The nanobody covered a largely helical surface of DNA polymerase III subunit psi, where a tryptophan and several aliphatic side chains formed a hydrophobic patch bordered by charged residues and loops. All structures and affinity changes described here were predicted, with no binding measurements behind them.

Target sequence: MTTRRDWQLQQLGITQWSLRRPGALQGEIAISIPAHIRLVMVAEEPPALTEPLVSDILRALTLTPDQVLQVTPERVAMLPQGSRCNSWRLGTEEPLLLEGAQVTTPGLDELRANPAARAALWQQICTHEHDFFPSRE

Starting nanobody: QVQLVETGGGLVQPGGSLRLSCAASGFYFFFAPMGWARQVPGKGLEWVSRINFLGRTEYQDSVKGRFTISRDNAKSTVYLQMNSLKPEDTAVYYCAKEAYEGGEPSTLWGQGTQVTVSS

Computed backbone of the complex, before any changes:
Amino acid sequence: MTTRRDWQLQQLGITQWSLRRPGALQGEIAISIPAHIRLVMVAEEPPALTEPLVSDILRALTLTPDQVLQVTPERVAMLPQGSRCNSWRLGTEEPLLLEGAQVTTPGLDELRANPAARAALWQQICTHEHDFFPSRE
Amino acid sequence: QVQLVETGGGLVQPGGSLRLSCAASGFYFFFAPMGWARQVPGKGLEWVSRINFLGRTEYQDSVKGRFTISRDNAKSTVYLQMNSLKPEDTAVYYCAKEAYEGGEPSTLWGQGTQVTVSS
Repeated sequence: MTTRRDWQLQQLGITQWSLRRPGALQGEIAISIPAHIRLVMVAEEPPALTEPLVSDILRALTLTPDQVLQVTPERVAMLPQGSRCNSWRLGTEEPLLLEGAQVTTPGLDELRANPAARAALWQQICTHEHDFFPSRE
Repeated sequence: QVQLVETGGGLVQPGGSLRLSCAASGFYFFFAPMGWARQVPGKGLEWVSRINFLGRTEYQDSVKGRFTISRDNAKSTVYLQMNSLKPEDTAVYYCAKEAYEGGEPSTLWGQGTQVTVSS
């Protein structure tokens, strides 16, 4: 059964050729970031964007699920280096060469269980307010 | 489960003040955009005030300068300070949490608290 994430990739027009390129061998970028994407989420096991905590965080950032691109850490090298897009490393510290705000949290289970981890995320979002809410000139 | 419990309503004379409180539980309050709406007798539900997780506020024009929304993240509580109350402020006031349901914007409401402004 096609997941929401798989459906989103199909809607972006990403071809199988792009996904099969040996970018990791040569550092080539095989995946574009479509213009409507406002957040790249990096996670070993990307959660459903309807998960209550994830959904609440997206609502706070005024993001809809269709504005989020989820990738695993091993696929990070396929992203366009130096592109401007905010990002969230969920449960990973894999280096990410995107411009914009980069917030990092522990995995979702820890984030659910630990108020300090949620407060730390909140502080990172506050620090990067201008990147998350640029229309507030 | 999400719970929003309003308190602080009552009867007050015109020109008086009330402070509404909304105790919130069952969700990650730090991130939640919160607000107040009211059901005025004979009218539909209308937004009164909103506050996002960064503390930025918005007010309906008819209450600007008289009402102040605030939040206390440590207590998971939203407040509405209502000053210079007028008879037209008489309503059931509802605490609100902004959310998504099935990817679409939605709002979760509390039980409401009655505010009556009369001589």

Numbering is sequential along each chain, not by an antibody scheme. At the start, the binder's CDR1 laid Tyr28, Phe30 and Phe31 across the region around target Leu53, Arg118 and Trp122. CDR2 reached toward target Glu129 and Phe133, while CDR3 met target Asp56 and Arg59. Each mutant was compared with the parent sequence, meaning the best design up to that point.

With leucine in place of the binder's Phe53, in CDR2, predicted affinity rose sharply. Both residues packed against target Ala60, Trp122, Ile125 and Phe133 and made a backbone hydrogen bond to Trp122. The gains lay nearby, where binder Pro33 now rested on target Ala60 and binder Arg56 against target Glu129, so the smaller side chain may have let its neighbours settle closer. This mutant became the parent sequence.

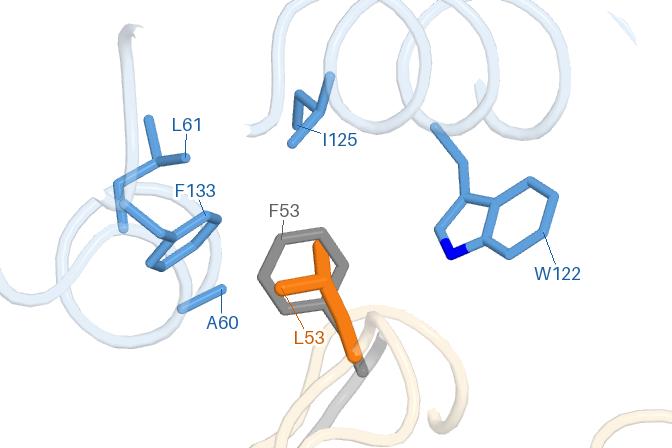
Leucine (orange) in place of binder Phe53 (gray), with target Ala60, Trp122, Ile125 and Phe133 in blue. Here and below, any dashes link polar atoms that lie close in one sampled model; a bond that most other predictions lack is treated as absent in the text.

Tyrosine in place of Lys97, in CDR3, made predicted affinity fall steeply. The lysine had formed a salt bridge with target Asp56, and the mutant could not be placed reliably on the target. A bulky neutral ring cannot supply that charge pairing, which probably contributed.

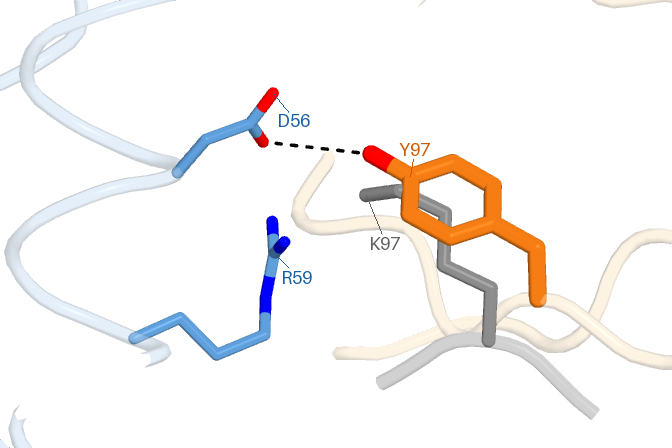
Tyrosine in place of binder Lys97, beside target Asp56 and Arg59.

With asparagine in place of Arg56, in CDR2, predicted affinity fell. Arginine had lain against target Glu129 and Phe133, forming a salt bridge with the former and a hydrogen bond to the backbone of the latter. The shorter, neutral asparagine managed only a hydrogen bond to Glu129, apparently too little compensation in this background.

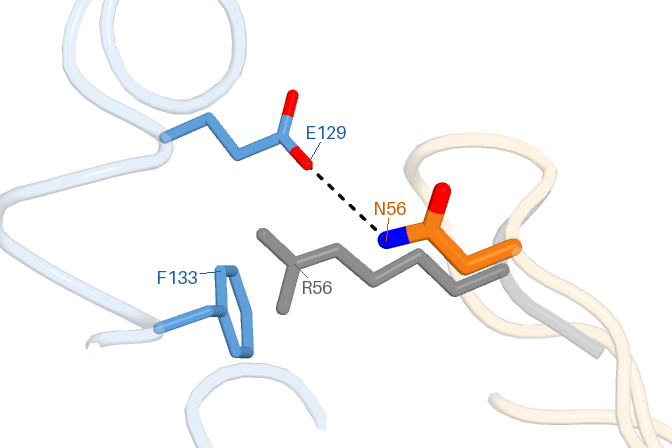
Asparagine in place of binder Arg56, with target Glu129 and Phe133.

Glycine in place of Leu54 in CDR2, together with tryptophan in place of Tyr100 in CDR3, brought a large fall in predicted affinity. Leucine had covered target Cys126, Glu129 and Phe133, while tyrosine had lain along target Leu58, Arg59, Leu63 and Thr64 and hydrogen-bonded to the Leu63 backbone. No dependable binding mode emerged. Lost packing at the glycine or crowding by the tryptophan could each have been responsible.

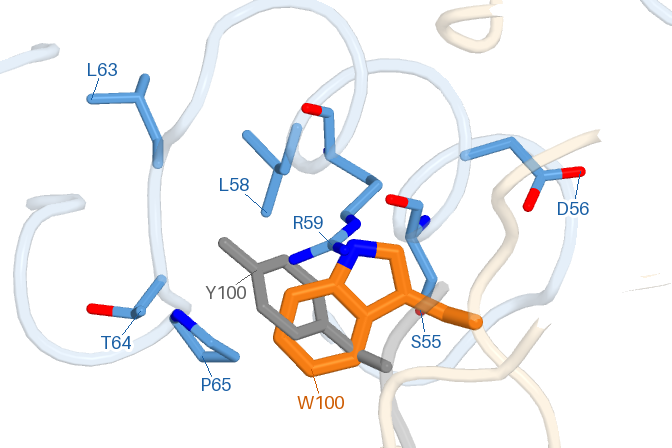
Tryptophan in place of binder Tyr100, near target Leu58, Arg59, Leu63 and Thr64.

Another mutant had valine in place of Leu53 in CDR2 and arginine in place of Ala99 in CDR3, and its predicted affinity fell far below the parent's. The leucine had sat in the hydrophobic patch, and the alanine's backbone had hydrogen-bonded to target Arg59. The mutant's placement was uncertain. Valine may have been too short, or a positive charge unwelcome beside Arg59, but the effects could not be separated.

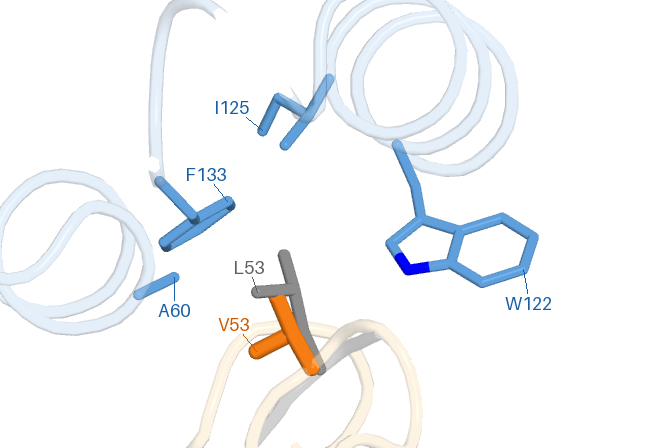
Valine in place of binder Leu53, among target Ala60, Trp122, Ile125 and Phe133.

Phenylalanine in place of Tyr28, in CDR1, left predicted affinity about level. Either ring lay against target Leu53 and Arg118, suggesting that the hydroxyl added little. The parent sequence kept its tyrosine.

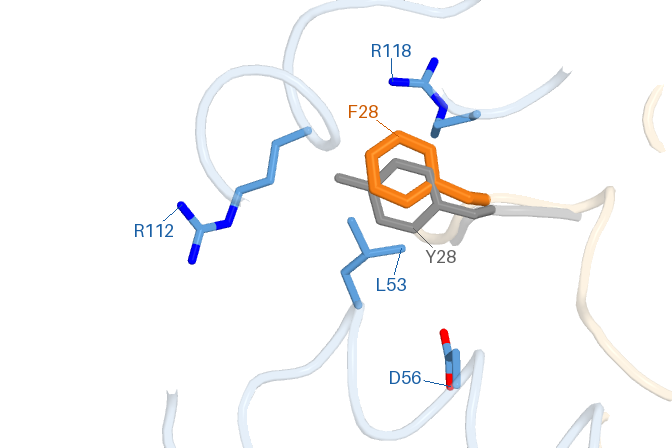
Phenylalanine in place of binder Tyr28, with target Leu53, Asp56, Arg112 and Arg118.

With alanine in place of the same Tyr28, predicted affinity fell sharply. The methyl group only grazed target Leu53, Asp56 and Arg118, and a new contact between binder Phe31 and target Ile125 did not make up the difference. Taken with the phenylalanine result, this pointed to the ring's broad packing surface as the useful feature.

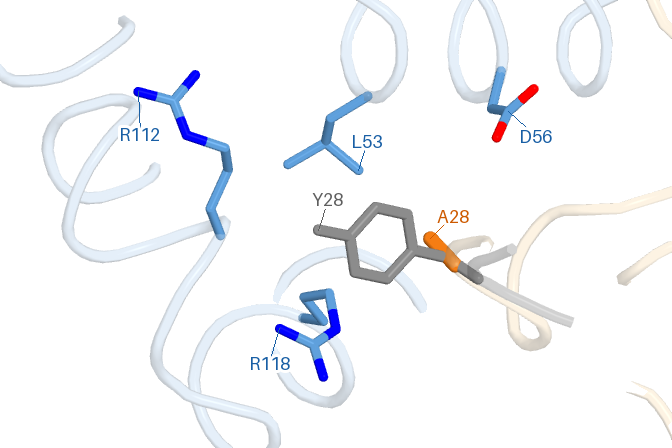
Alanine in place of binder Tyr28, with target Leu53, Asp56, Arg112 and Arg118.

Glutamate in place of Phe30 in CDR1 was paired with alanine in place of Leu53 in CDR2, and predicted affinity fell a long way. The phenylalanine had covered target Arg118, Ala119 and Trp122, and the leucine had leaned on that same tryptophan. The modelled complex was too uncertain to inspect. Both substitutions removed nonpolar surface, a plausible cause, though neither could be blamed alone.

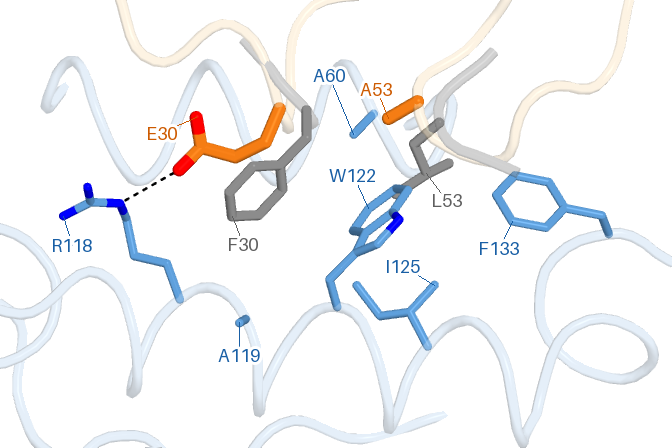
Alanine in place of binder Leu53 and glutamate in place of binder Phe30, around target Ala60, Arg118, Trp122 and Ile125.

With glutamine in place of Ala99, in CDR3, predicted affinity rose. Alanine's backbone hydrogen bond to target Arg59 gave way to glancing contacts with target Asp56 and Arg59, while binder Leu54 gained packing against target Ile125. An amide is a reasonable neighbour for charged residues, but the local contacts did not explain the gain. The substitution was carried forward.

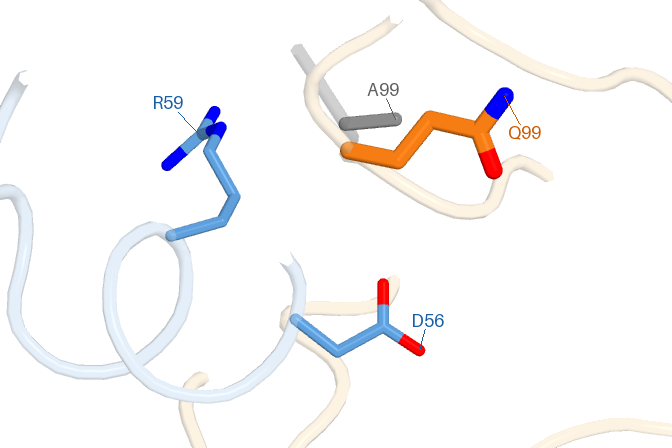
Glutamine in place of binder Ala99, beside target Asp56 and Arg59.

Putting phenylalanine back in place of the binder's Leu53 made predicted affinity fall. The residue's own contacts were unchanged, but binder Pro33, Leu54 and Arg56 lost their packing against target Ala60, Ile125 and Glu129, respectively. The larger ring seemed to hold the surrounding residues away from the surface.

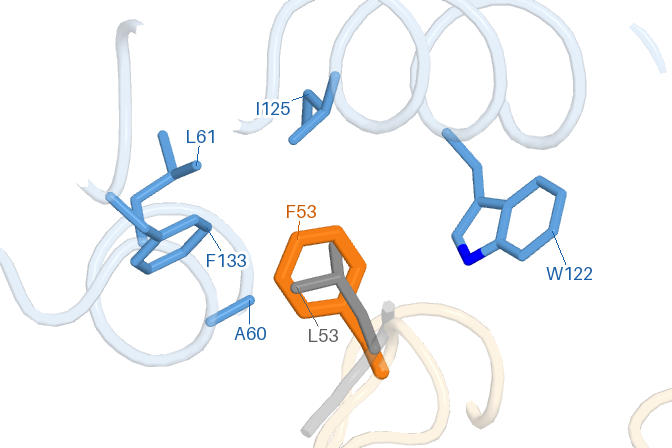
Phenylalanine in place of binder Leu53, among target Ala60, Trp122, Ile125 and Phe133.

Methionine in place of Phe30, in CDR1, produced a rise in predicted affinity. It preserved the ring's contacts with target Ala119 and Trp122 and also reached target Arg118, which phenylalanine did not engage in this parent. A flexible hydrophobic chain may have followed the helix surface more closely. Met30 joined the parent sequence.

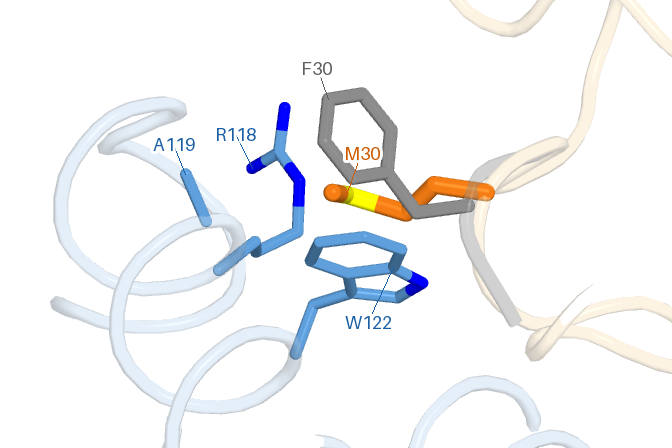
Methionine in place of binder Phe30, with target Arg118, Ala119 and Trp122.

With glutamate in place of Phe31, also in CDR1, predicted affinity fell steeply. The ring had nestled among target Leu53, Ile57, Arg118, Leu121 and Trp122, whereas the mutant had no well-defined position on the target. Burying a carboxylate in this mostly nonpolar pocket was probably costly, even with an arginine nearby.

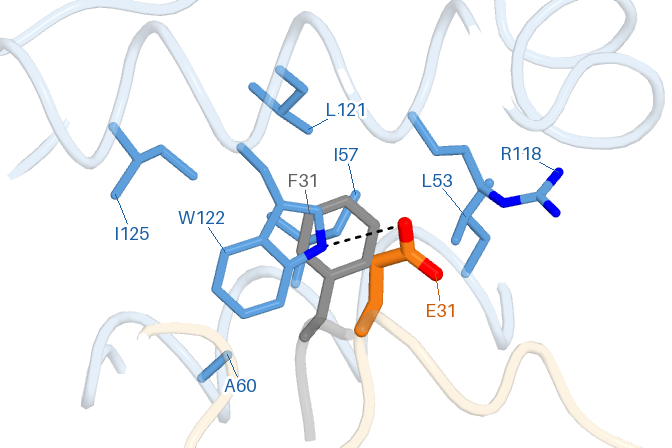
Glutamate in place of binder Phe31, among target Leu53, Ile57, Arg118, Leu121 and Trp122.

Asparagine in place of that same Phe31 also caused a large fall in predicted affinity, again without a trustworthy complex. Since asparagine is neutral, charge alone could not account for both results. More likely, the pocket needed a large hydrophobic occupant.

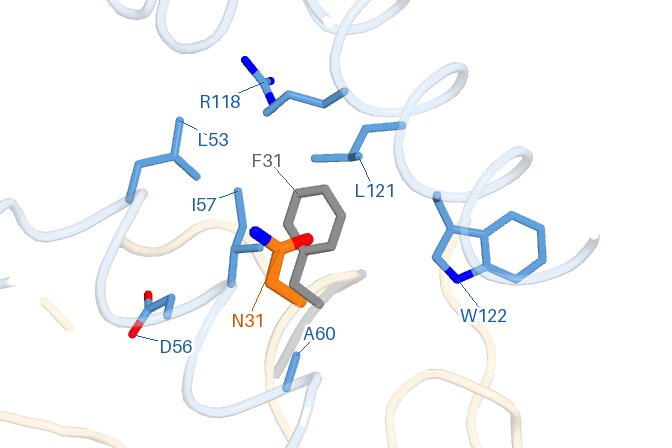
Asparagine in place of binder Phe31, laid onto the parent's pose beside target Leu53, Ile57, Leu121 and Trp122.

Phenylalanine in place of the binder's Leu53, now alongside Met30, left predicted affinity essentially unchanged. The ring made the same contacts as leucine. Binder Leu54 gained packing against target Trp122, while binder Arg56 lost its packing and hydrogen bond to target Phe133, and these shifts may have cancelled. Leucine stayed in the parent sequence.

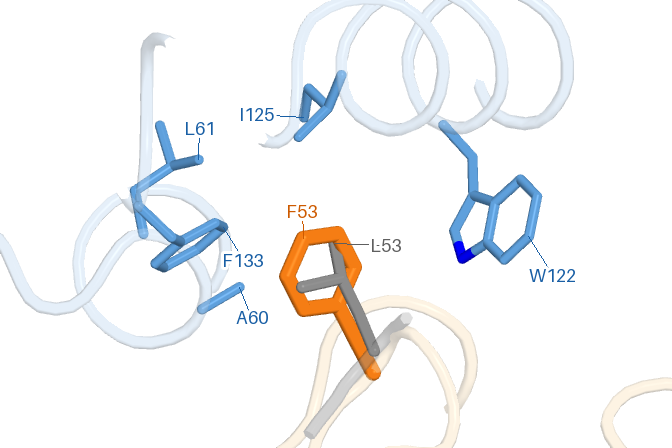
Phenylalanine in place of binder Leu53, with target Ala60, Leu61, Trp122, Ile125 and Phe133.

With tyrosine in place of Gly102, in CDR3, predicted affinity held about steady. Glycine had made no consistent contact, and the ring merely brushed target Thr50, so the position appeared peripheral. The substitution was not kept.

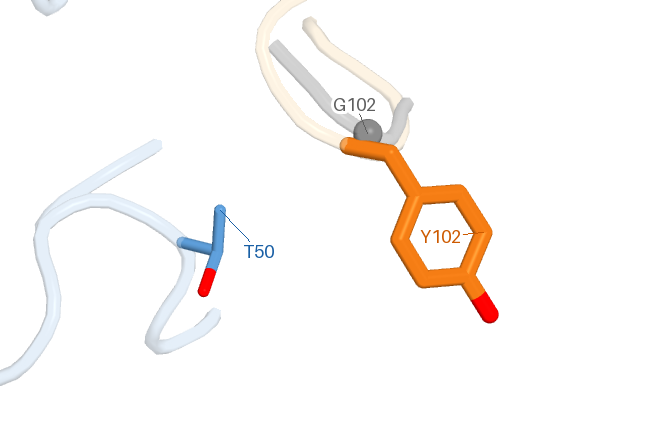
Tyrosine in place of binder Gly102, near target Thr50.

Tyrosine in place of Leu54, in CDR2, led to a fall in predicted affinity. It retained leucine's contacts with target Cys126, Glu129 and Phe133 and added Ile125. Elsewhere, binder Met30 gained a backbone hydrogen bond to target Trp122 but left target Ala119, and binder Arg56 lost its hold on target Phe133. Accommodating the ring may have cost more than its extra contact returned.

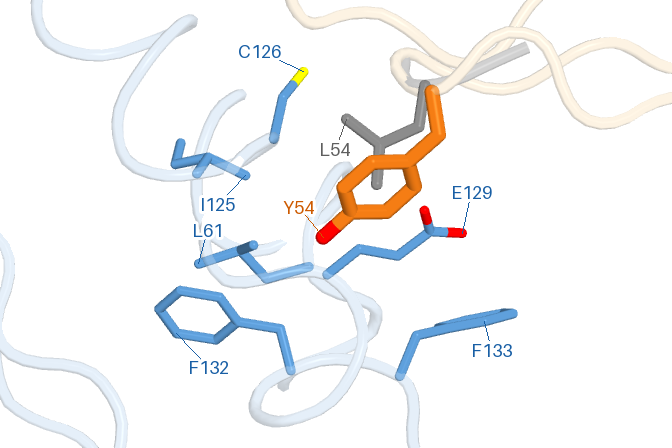
Tyrosine in place of binder Leu54, with target Ile125, Cys126, Glu129 and Phe133.

With serine in place of Arg56 in CDR2 and asparagine in place of Tyr100 in CDR3, predicted affinity rose. Serine made no lasting contact, giving up arginine's interactions with target Glu129 and Phe133. Asparagine covered less than tyrosine but still met target Arg59 and Thr64 and hydrogen-bonded to the Leu63 backbone. Binder Leu54 gained target Trp122 and binder Pro105 gained target Thr64, although binder Met30 lost target Ala119. Smaller side chains may have allowed a closer fit that outweighed the lost salt bridge, but neither substitution could be credited separately. Both were carried forward.

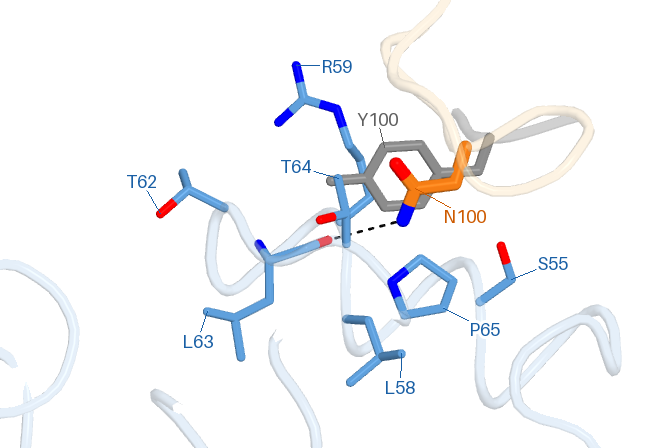
Asparagine in place of binder Tyr100, near target Leu58, Arg59, Leu63 and Thr64.

In this new parent sequence, phenylalanine in place of Leu53 made predicted affinity fall. Its direct contacts again matched leucine's. Binder Leu54 lost target Ile125, while binder Tyr28 gained a backbone hydrogen bond to target Asp56 and binder Phe31 gained packing against target Asp56 and Ala60. These mixed changes offered no clear explanation, and leucine was retained.

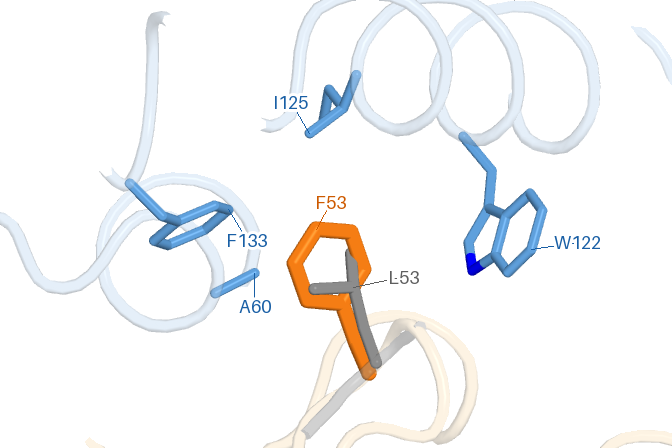
Phenylalanine in place of binder Leu53, with the parent laid onto the mutant's pose beside target Ala60, Trp122, Ile125 and Phe133.

The best design overall differed from the start by Met30, Leu53, Ser56, Gln99 and Asn100. Its predicted affinity was far higher, and its interface was modelled with confidence.

Final nanobody: QVQLVETGGGLVQPGGSLRLSCAASGFYFMFAPMGWARQVPGKGLEWVSRINLLGSTEYQDSVKGRFTISRDNAKSTVYLQMNSLKPEDTAVYYCAKEQNEGGEPSTLWGQGTQVTVSS

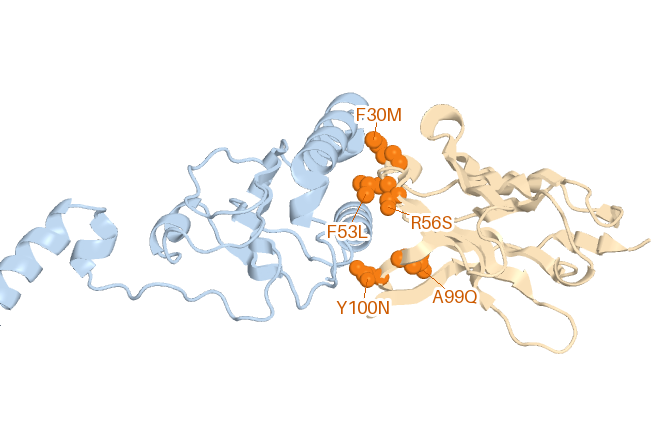
The whole final complex, with the target pale blue, the binder pale orange and side chains that differ from the start as orange spheres.

The predictions favored a binder that covered the patch around target Trp122 with well-fitted hydrophobic side chains. In CDR1 that meant an aromatic ring at 28, methionine over phenylalanine at 30, and phenylalanine at 31. In CDR2 it meant leucine at both 53 and 54, where the aromatic alternatives were at best no better and usually worse.

At the polar edge, the favored design kept salt bridges from binder Lys97 to target Asp56 and from binder Glu98, which was never varied, to target Arg59. It had glutamine at 99 and a side chain at 100 able to hydrogen-bond to the backbone of target Leu63. The binder's Arg56 was dispensable when serine arrived together with Asn100, though not when replaced by asparagine alone. The predictions weighed most clearly against polar residues at binder position 31, removing the ring at 28 and exchanging Lys97 for tyrosine. Shrinking either CDR2 leucine also looked risky, although that was only tested alongside other substitutions.